Q: The target is a sigma-70 family RNA polymerase sigma factor from Lachnospiraceae, possibly just one domain of it.

Target sequence: MDFDLLLVQKMKRGDENAFDVFVRKHYEEILKYCSFHCLDVSYAEDLTQETFLHFFEKLSNYRYMGKTKNYLYTIAGNLCRDYYKKAKESLLEEQSREFQNALQQSKTDDILNKITIEAALNHLPEELREVIVLYYFQELKLVEISEILQISLPLVKYRIKQAKIRLEKLLKE

Starting minibinder sequence: MSLLELMLAMSAIRERIENTSDPAERREGEELLRELRGIFRPMQYGIPVSRYPGVMERYRRVMA

Here is the predicted structure of the unmutated complex.
Amino acid sequence: MDFDLLLVQKMKRGDENAFDVFVRKHYEEILKYCSFHCLDVSYAEDLTQETFLHFFEKLSNYRYMGKTKNYLYTIAGNLCRDYYKKAKESLLEEQSREFQNALQQSKTDDILNKITIEAALNHLPEELREVIVLYYFQELKLVEISEILQISLPLVKYRIKQAKIRLEKLLKE
Amino acid sequence: MSLLELMLAMSAIRERIENTSDPAERREGEELLRELRGIFRPMQYGIPVSRYPGVMERYRRVMA
């Protein structure tokens, strides 16, 4: 049984309580994803909320396929990528020195003794970080990741392999 | 109390903060957004928030 089907049907009929229940059900999972994916953790809450608002905006066109969670990840992923592009543009402007200095500081030998999982993920190219976060921390199946990211299953497997190799080196002490 | 209504208000305030060139308007929006964020987490957990009506009334006045 899939309670999301019932919630989607109620939300399509304008049941405001169903929207609240749906948000409460999925919020922490989407927030966790945004927190790993966004460069600025302070915006993770904002992007999570916008993910749900985007979902509600497109609700009339949404066809339930038993994969509502995967659709939320698709929206969240797009918003996080858009946010990252804007942050990169800002880094090319007046404030980019402070951000670049923080990134450069993470590469010193003194910092390597204190590398956290978050720091290790930030060393990965975005494409590798996306798959490893979905695979290890959100525990999605490879086929689901393929659908969410719109890439082939062989490419998902390849990127997970590359991300694992790089991440294991960074976390080995 | 409505989580959807609260999220819509927070989205509108974020947009107003981003689009304003008036420092007083920006500061007012930032203060309001901070209050809205403070009540969002309890409401997201389903916990009653007695301040909700007052904060939403202030939101309506700011956005009027």
């Amino acid at each position: 049984m899939d309670f999301d089907l019932l919630l989607v049907q109620k939300m399509k009929r304008g049941d405001e309580n169903a929207f609240d229940v749906f948000v409460r059900k999925h919020y922490e999972e989407i927030l966790k994803y945004c927190s790993f994916h966004c460069l600025d953790v302070s915006y993770a809450e904002d992007l999570t909320q916008e993910t749900f608002l985007h979902f509600f905006e497109k609700l009339s066109n949404y066809r339930y396929m038993g994969k509502t969670k995967n659709y939320l990840y698709t929206i969240a992923g797009n918003l996080c990528r858009d946010y990252y592009k804007k942050a990169k543009e800002s880094l090319l402007e007046e404030q980019s020195r402070e951000f670049q200095n923080a990134l450069q500081q993470s590469k010193t030998d003194d910092i390597l003794n204190k590398i956290t999982i978050e720091a290790a993920l930030n060393h990965l190219p975005e494409e590798l970080r996306e798959v490893i976060v979905l695979y290890y921390f959100q525990e999605l199946k490879l086929v689901e990741i393929s659908e969410i990211l719109q890439i082939s299953l062989p490419l998902v497997k390849y990127r997970i392999k590359q991300a694992k190799i790089r991440l294991e080196k960074l976390l080995k002490e | 109390m409505s989580l959807l209504e609260l999220m819509l208000a927070m989205s509108a305030i974020r947009e107003r903060i981003e689009n304003t060139s008036d420092p007083a308007e920006r500061r007012e929006g930032e203060e309001l957004l901070r209050e809205l964020r403070g009540i969002f987490r309890p409401m997201q957990y389903g916990i009653p928030v007695s301040r909700y009506p007052g904060v939403m009334e202030r939101y309506r006045r700011v956005m009027a």

A: All structures and binding effects here come from computation rather than measurement.

Q: The first trial makes the swaps L4I and R41A in the starting binder, our template until something beats it. L4, in its first helix, rests against target F19 and F56. R41, in its second, forms a salt bridge with target E45.

A: The pair is predicted to impair binding, and the binder's placement becomes uncertain. Alanine cannot form that salt bridge, and isoleucine, branching nearer the backbone, may fit the aromatic rings less well. Either could be responsible.

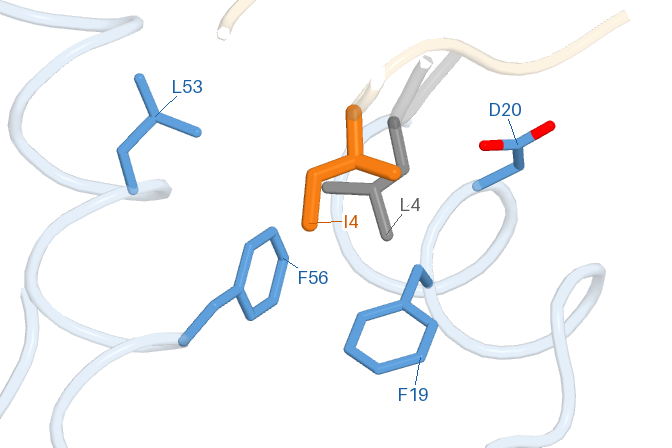
Binder swap L4I beside target F19, D20 and F56, with the old side chain gray, the new one orange and target residues blue. In every panel, a dashed line is a polar contact in that particular model; the discussion ignores those that don't recur across predictions.

Q: What about L4G with R37P? L4 covers the same aromatic patch, and R37, in the second helix, pairs with target D46.

A: Predicted affinity decreases sharply, with no reliable bound arrangement. Glycine removes a hydrophobic side chain and proline a positive charge, and both tend to destabilize helices, so the fold may suffer too.

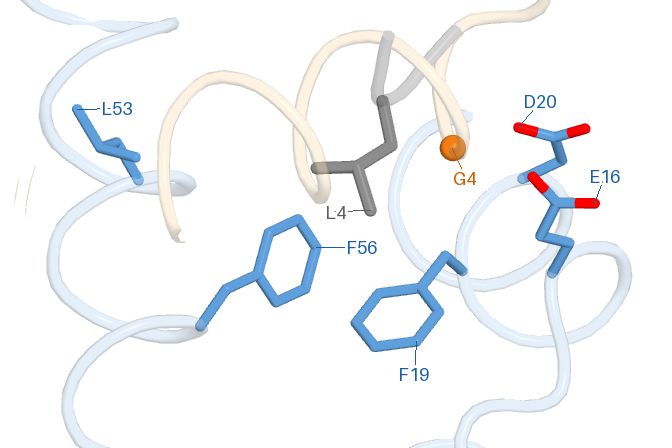
Binder swap L4G near target F19, L53 and F56.

Q: Next come L8Y and G46D. L8, in the first helix, lies against target L53, while G46, in a loop, just grazes target R24.

A: These are predicted to impair binding, and the docking is unclear. Tyrosine may be too bulky beside L53, or the loop may need glycine's flexibility.

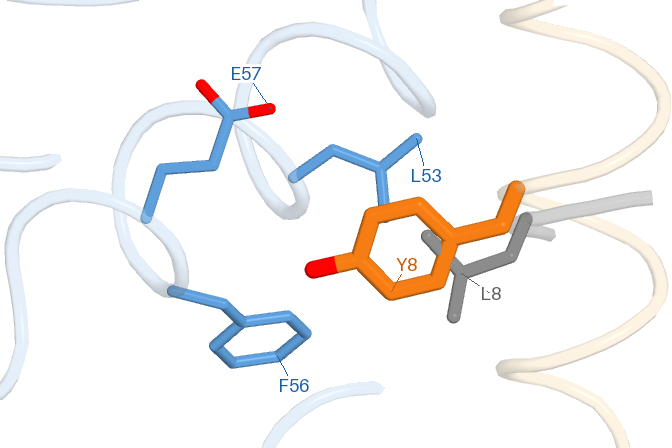
Binder swap L8Y near target L53, F56 and E57.

Q: And F40N with Q44A? Both second-helix residues touch target Y27, and F40 also meets target Q49.

A: There is a large decrease in predicted affinity, and no dependable placement. Both replacements are smaller, so they probably leave the ring of Y27 poorly covered.

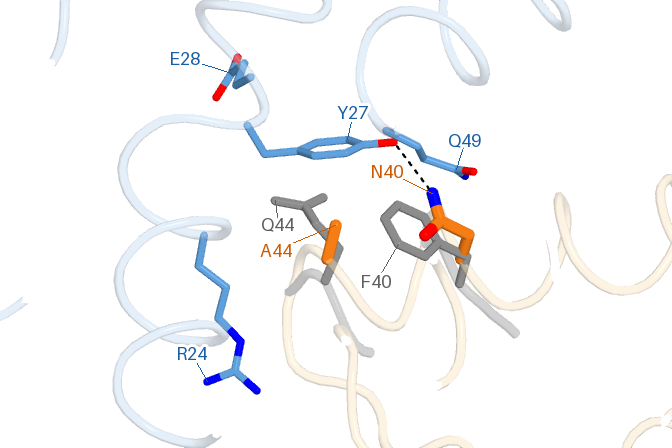
Binder swaps F40N and Q44A near target Y27 and Q49.

Q: Suppose the swaps are R14W and R41M. R14, in the first helix, forms salt bridges with target D46 and E50 and a hydrogen bond with Q49. R41 pairs with target E45.

A: That is predicted to impair binding severely, leaving the complex poorly defined. Neutral, hydrophobic side chains likely cannot replace arginines on such an acidic surface.

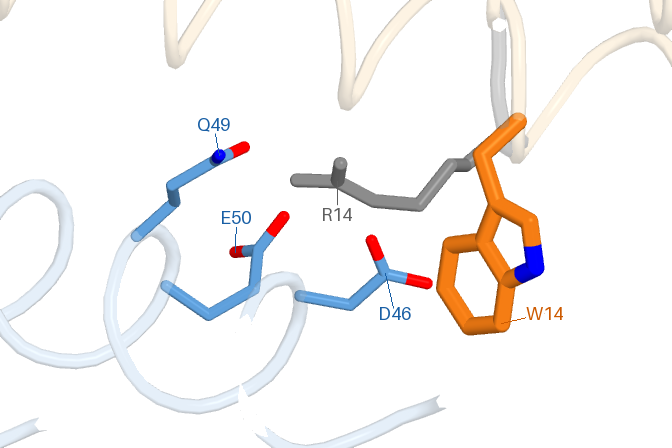
Binder swap R14W, laid onto the template's pose, near target D46, Q49 and E50.

Q: How do R14Q and Q44K fare? R14 bridges target D46 and E50, and Q44 leans on target Y27.

A: Predicted affinity decreases, and the binder finds no clear position. Glutamine can make hydrogen bonds but lacks arginine's charge and reach. Any benefit from lysine near the target's acids apparently does not compensate.

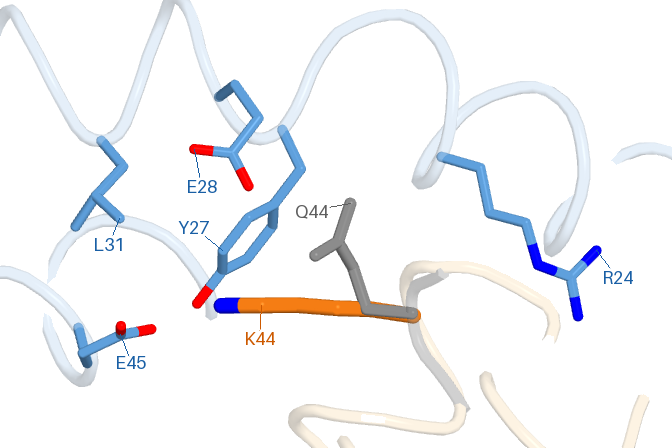
Binder swap Q44K, laid onto the template's pose, near target Y27, E28 and E45.

Q: Now take L4R and R14I, where L4 contacts target F19 and F56, and R14 the acids D46 and E50.

A: They are predicted to impair binding greatly, with no trustworthy docking. A charge at an oily patch and an oily group at a charged patch are both plausible mismatches.

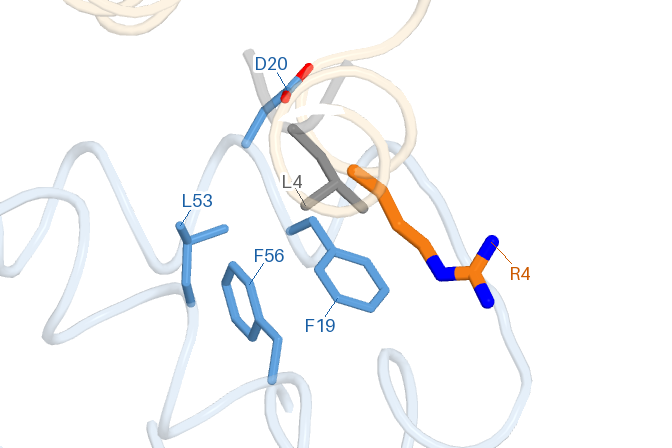
Binder swap L4R near target F19, D20 and F56.

Q: What happens with M10Q and Q44Y? M10, in the first helix, rests on target Q49, and Q44 on target Y27.

A: Predicted affinity increases, and this becomes the template. Binder Q10 hydrogen-bonds to Q49. Y44 lies against target R24, Y27 and E28, with a backbone hydrogen bond to R24 and another hydrogen bond to E28. Binder M7 also reaches target F52, although hydrogen bonds from binder L4 to D20, R14 to Q49 and Y45 to E28 disappear. A polar partner for Q49 and a broader ring beside Y27 may both help, but their shares cannot be separated.

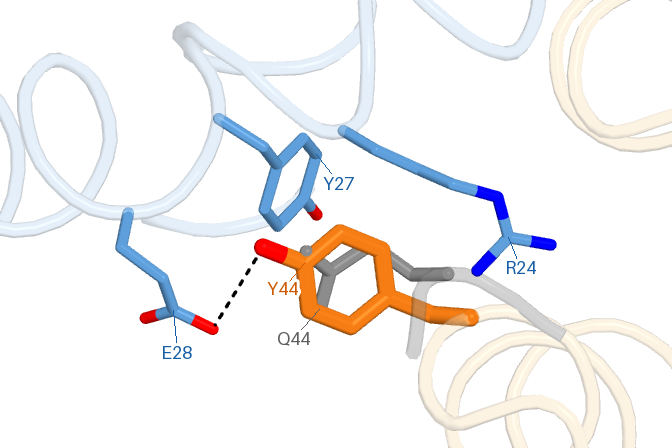
Binder swap Q44Y beside target R24, Y27 and E28.

Q: The next trial pairs L3R with R14G. L3, in the first helix, touches target D20 and R24, with a backbone hydrogen bond to D20. R14 still holds target D46 and E50.

A: A steep decrease in predicted affinity follows, and the binding position is unresolved. Glycine gives up the salt bridges and may loosen the helix, while the new arginine could be repelled by target R24.

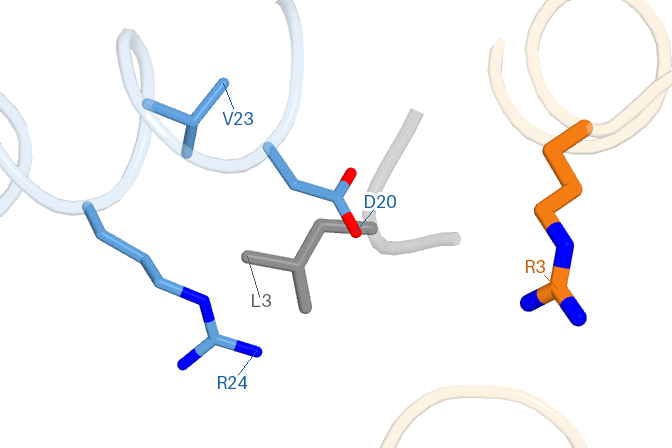
Binder swap L3R, laid onto the template's pose, near target D20, V23 and R24.

Q: What of P42A and M43A, in the second helix? P42 has no lasting target contact, and M43 makes a backbone hydrogen bond to target R24.

A: Together they are predicted to improve binding, so both join the template. A43 keeps the backbone bond, A42 still makes no steady contact, and binder R37 now touches target S42. The contacts explain little. Alanine may simply support the helix better, particularly in place of proline.

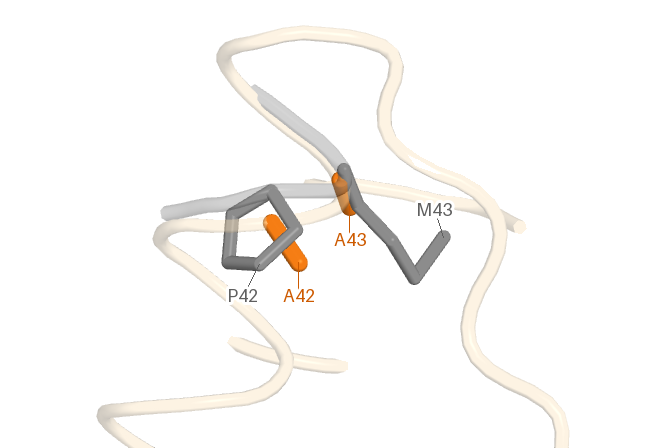
Binder swaps M43A and P42A, with no target residue close enough to draw.

Q: Consider M7L and S11H, in the first helix. M7 nestles among target V23, Q49, F52 and L53, and S11 hydrogen-bonds to target E50.

A: Predicted affinity decreases. L7 keeps Q49 and L53 but loses V23 and F52, while H11 retains the hydrogen bond and presses against E50 and L53. Methionine's longer, flexible chain probably fills the hollow better, though histidine's bulk could also contribute.

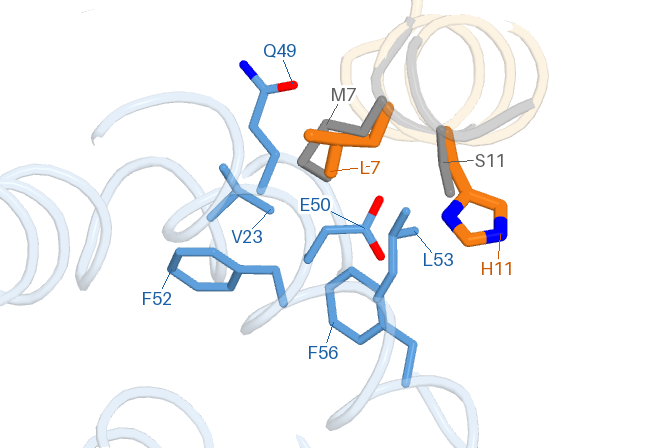
Binder swaps M7L and S11H among target V23, Q49, E50, F52 and L53.

Q: And L3F with Q10M? L3 sits against target D20, V23 and R24, and Q10 hydrogen-bonds to target Q49.

A: This combination is predicted to impair binding heavily, and the binder docks elsewhere. F3 meets target I117 and L171 and makes a backbone hydrogen bond to E173, while M10 touches target Y136. The starting binder occupied the original site with M10, which casts suspicion on the bulky phenylalanine without proving it responsible.

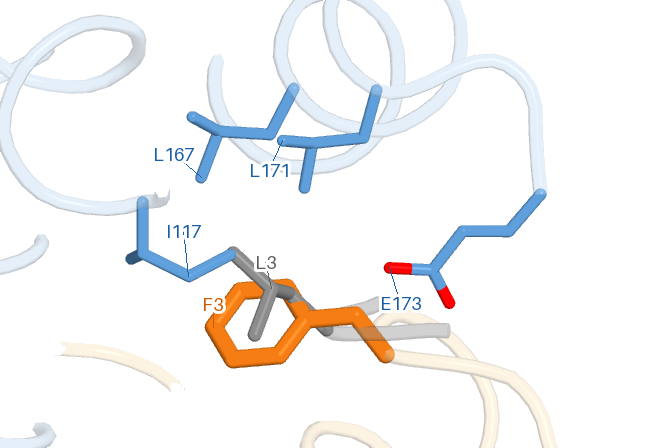
Binder swap L3F near target I117, L171 and E173.

Q: How about L3Q and R14Y? L3 covers target D20, V23 and R24, and R14 pairs with target D46 and E50.

A: Predicted affinity decreases markedly, and no convincing complex emerges. Glutamine likely suits V23 less well than leucine does, and tyrosine, like every replacement tried at binder position 14, lacks the positive charge.

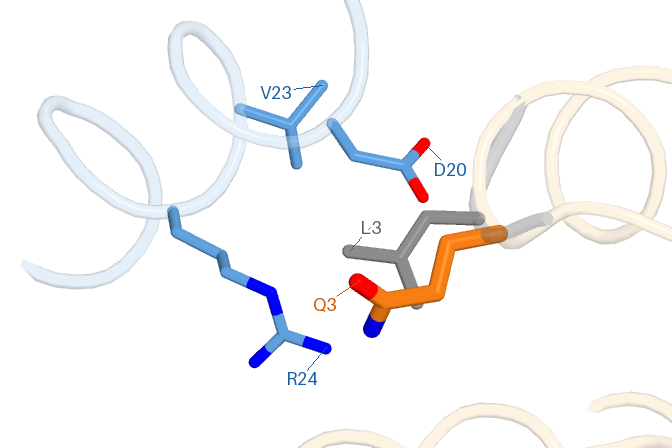
Binder swap L3Q, laid onto the template's pose, near target D20, V23 and R24.

Q: Then come R37D and F40T. R37 touches target S42 and forms a salt bridge with D46, while F40 lies against target Y27.

A: These are predicted to impair binding substantially, with the placement in doubt. Aspartate would turn attraction to D46 into repulsion, and threonine offers Y27 much less surface.

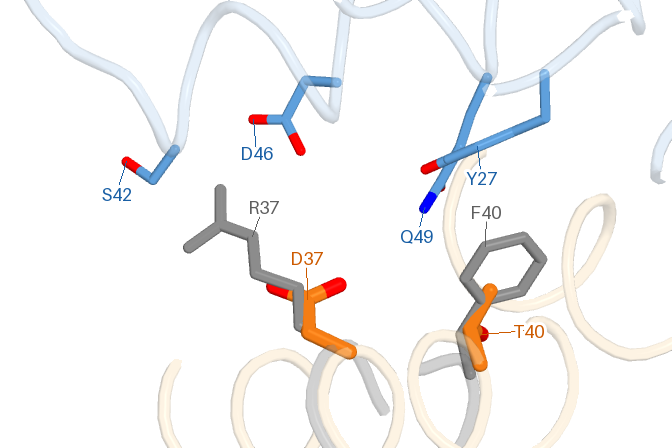
Binder swaps R37D and F40T near target Y27, S42, D46 and Q49.

Q: What do E15T and Y45A do? E15, in the first helix, has no steady target contact, and Y45, in the second, now only brushes target E28.

A: Predicted affinity increases, and both enter the template. Neither new residue holds a steady contact, so the interface offers no direct explanation. Removing a negative charge from a binder facing an acidic surface might help.

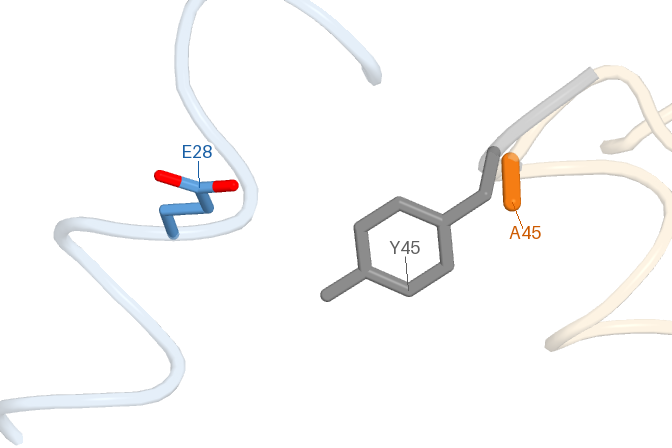
Binder swap Y45A near target E28.

Q: Next are Q10D and E18K. Q10 hydrogen-bonds to target Q49, and E18, also in the first helix, sits at the edge of contact with target K86.

A: The swaps are predicted to impair binding strongly. D10 still touches Q49 but loses the hydrogen bond, K18 brings a like charge close to K86, and binder R37 loses contact with target S42. The missing bond and the repulsion could both matter.

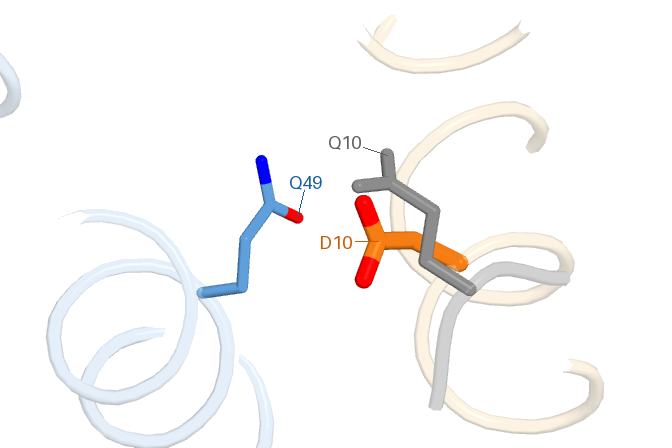
Binder swap Q10D beside target Q49.

Q: And R37G with A45G? R37 contacts target S42 and D46, while A45 has no regular partner.

A: Predicted affinity decreases by a wide margin. G37 makes no steady contact, and G45 only skims target R24. Binder R14 also stops packing against E50, and F40 against Q49. The lost salt bridge to D46 is a likely cause, perhaps compounded by glycines loosening the helix.

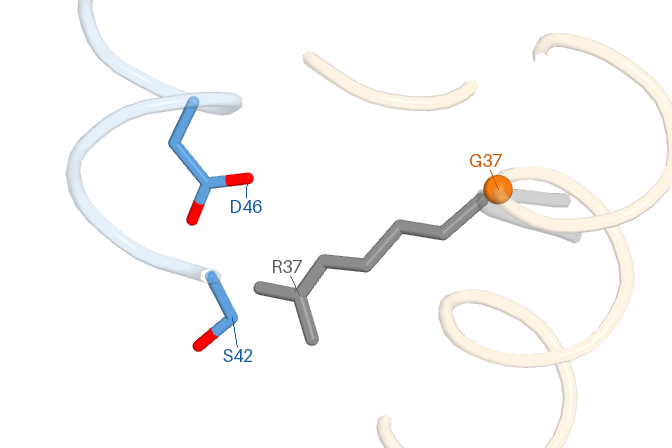
Binder swap R37G near target S42 and D46.

Q: Which design comes out best overall?

A: The template carrying M10Q, E15T, P42A, M43A, Q44Y and Y45A. Its predicted affinity is far higher than the starting binder's, and its interface is modelled with confidence.

Final sequence: MSLLELMLAQSAIRTRIENTSDPAERREGEELLRELRGIFRAAYAGIPVSRYPGVMERYRRVMA

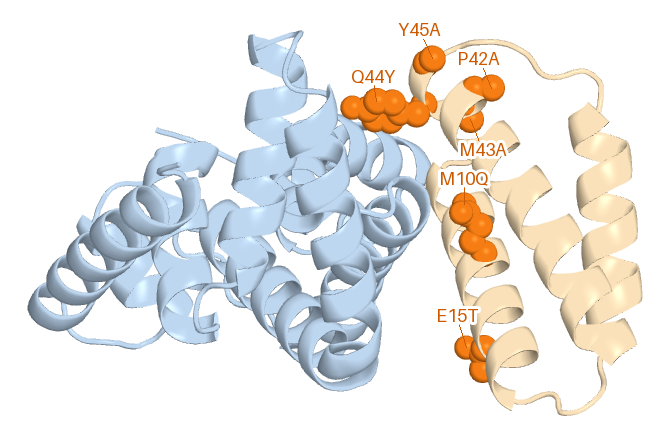
The whole final complex, with the target pale blue, the binder pale orange and side chains that differ from the start as orange spheres.

Q: What does this target want from a binder?

A: The predictions favor hydrophobic side chains along the first helix: leucine at 3 against target D20, V23 and R24, leucine at 4 against F19 and F56, methionine at 7 reaching V23 and F52, and leucine at 8 against L53. They favor arginines at binder positions 14, 37 and 41 for the target's acidic E45, D46 and E50, with neutral hydrogen-bonding residues at 10 and 11 for Q49 and E50. Around target Y27 they favor aromatic rings at binder positions 40 and 44, while alanine suffices at 42, 43 and 45.

Because the swaps came in pairs, individual preferences remain inferences. The predictions argue against removing those arginines, shrinking F40, adding bulk or charge to the hydrophobic face, placing acids near target D46 or a positive charge near K86, and putting glycine or proline into the helices.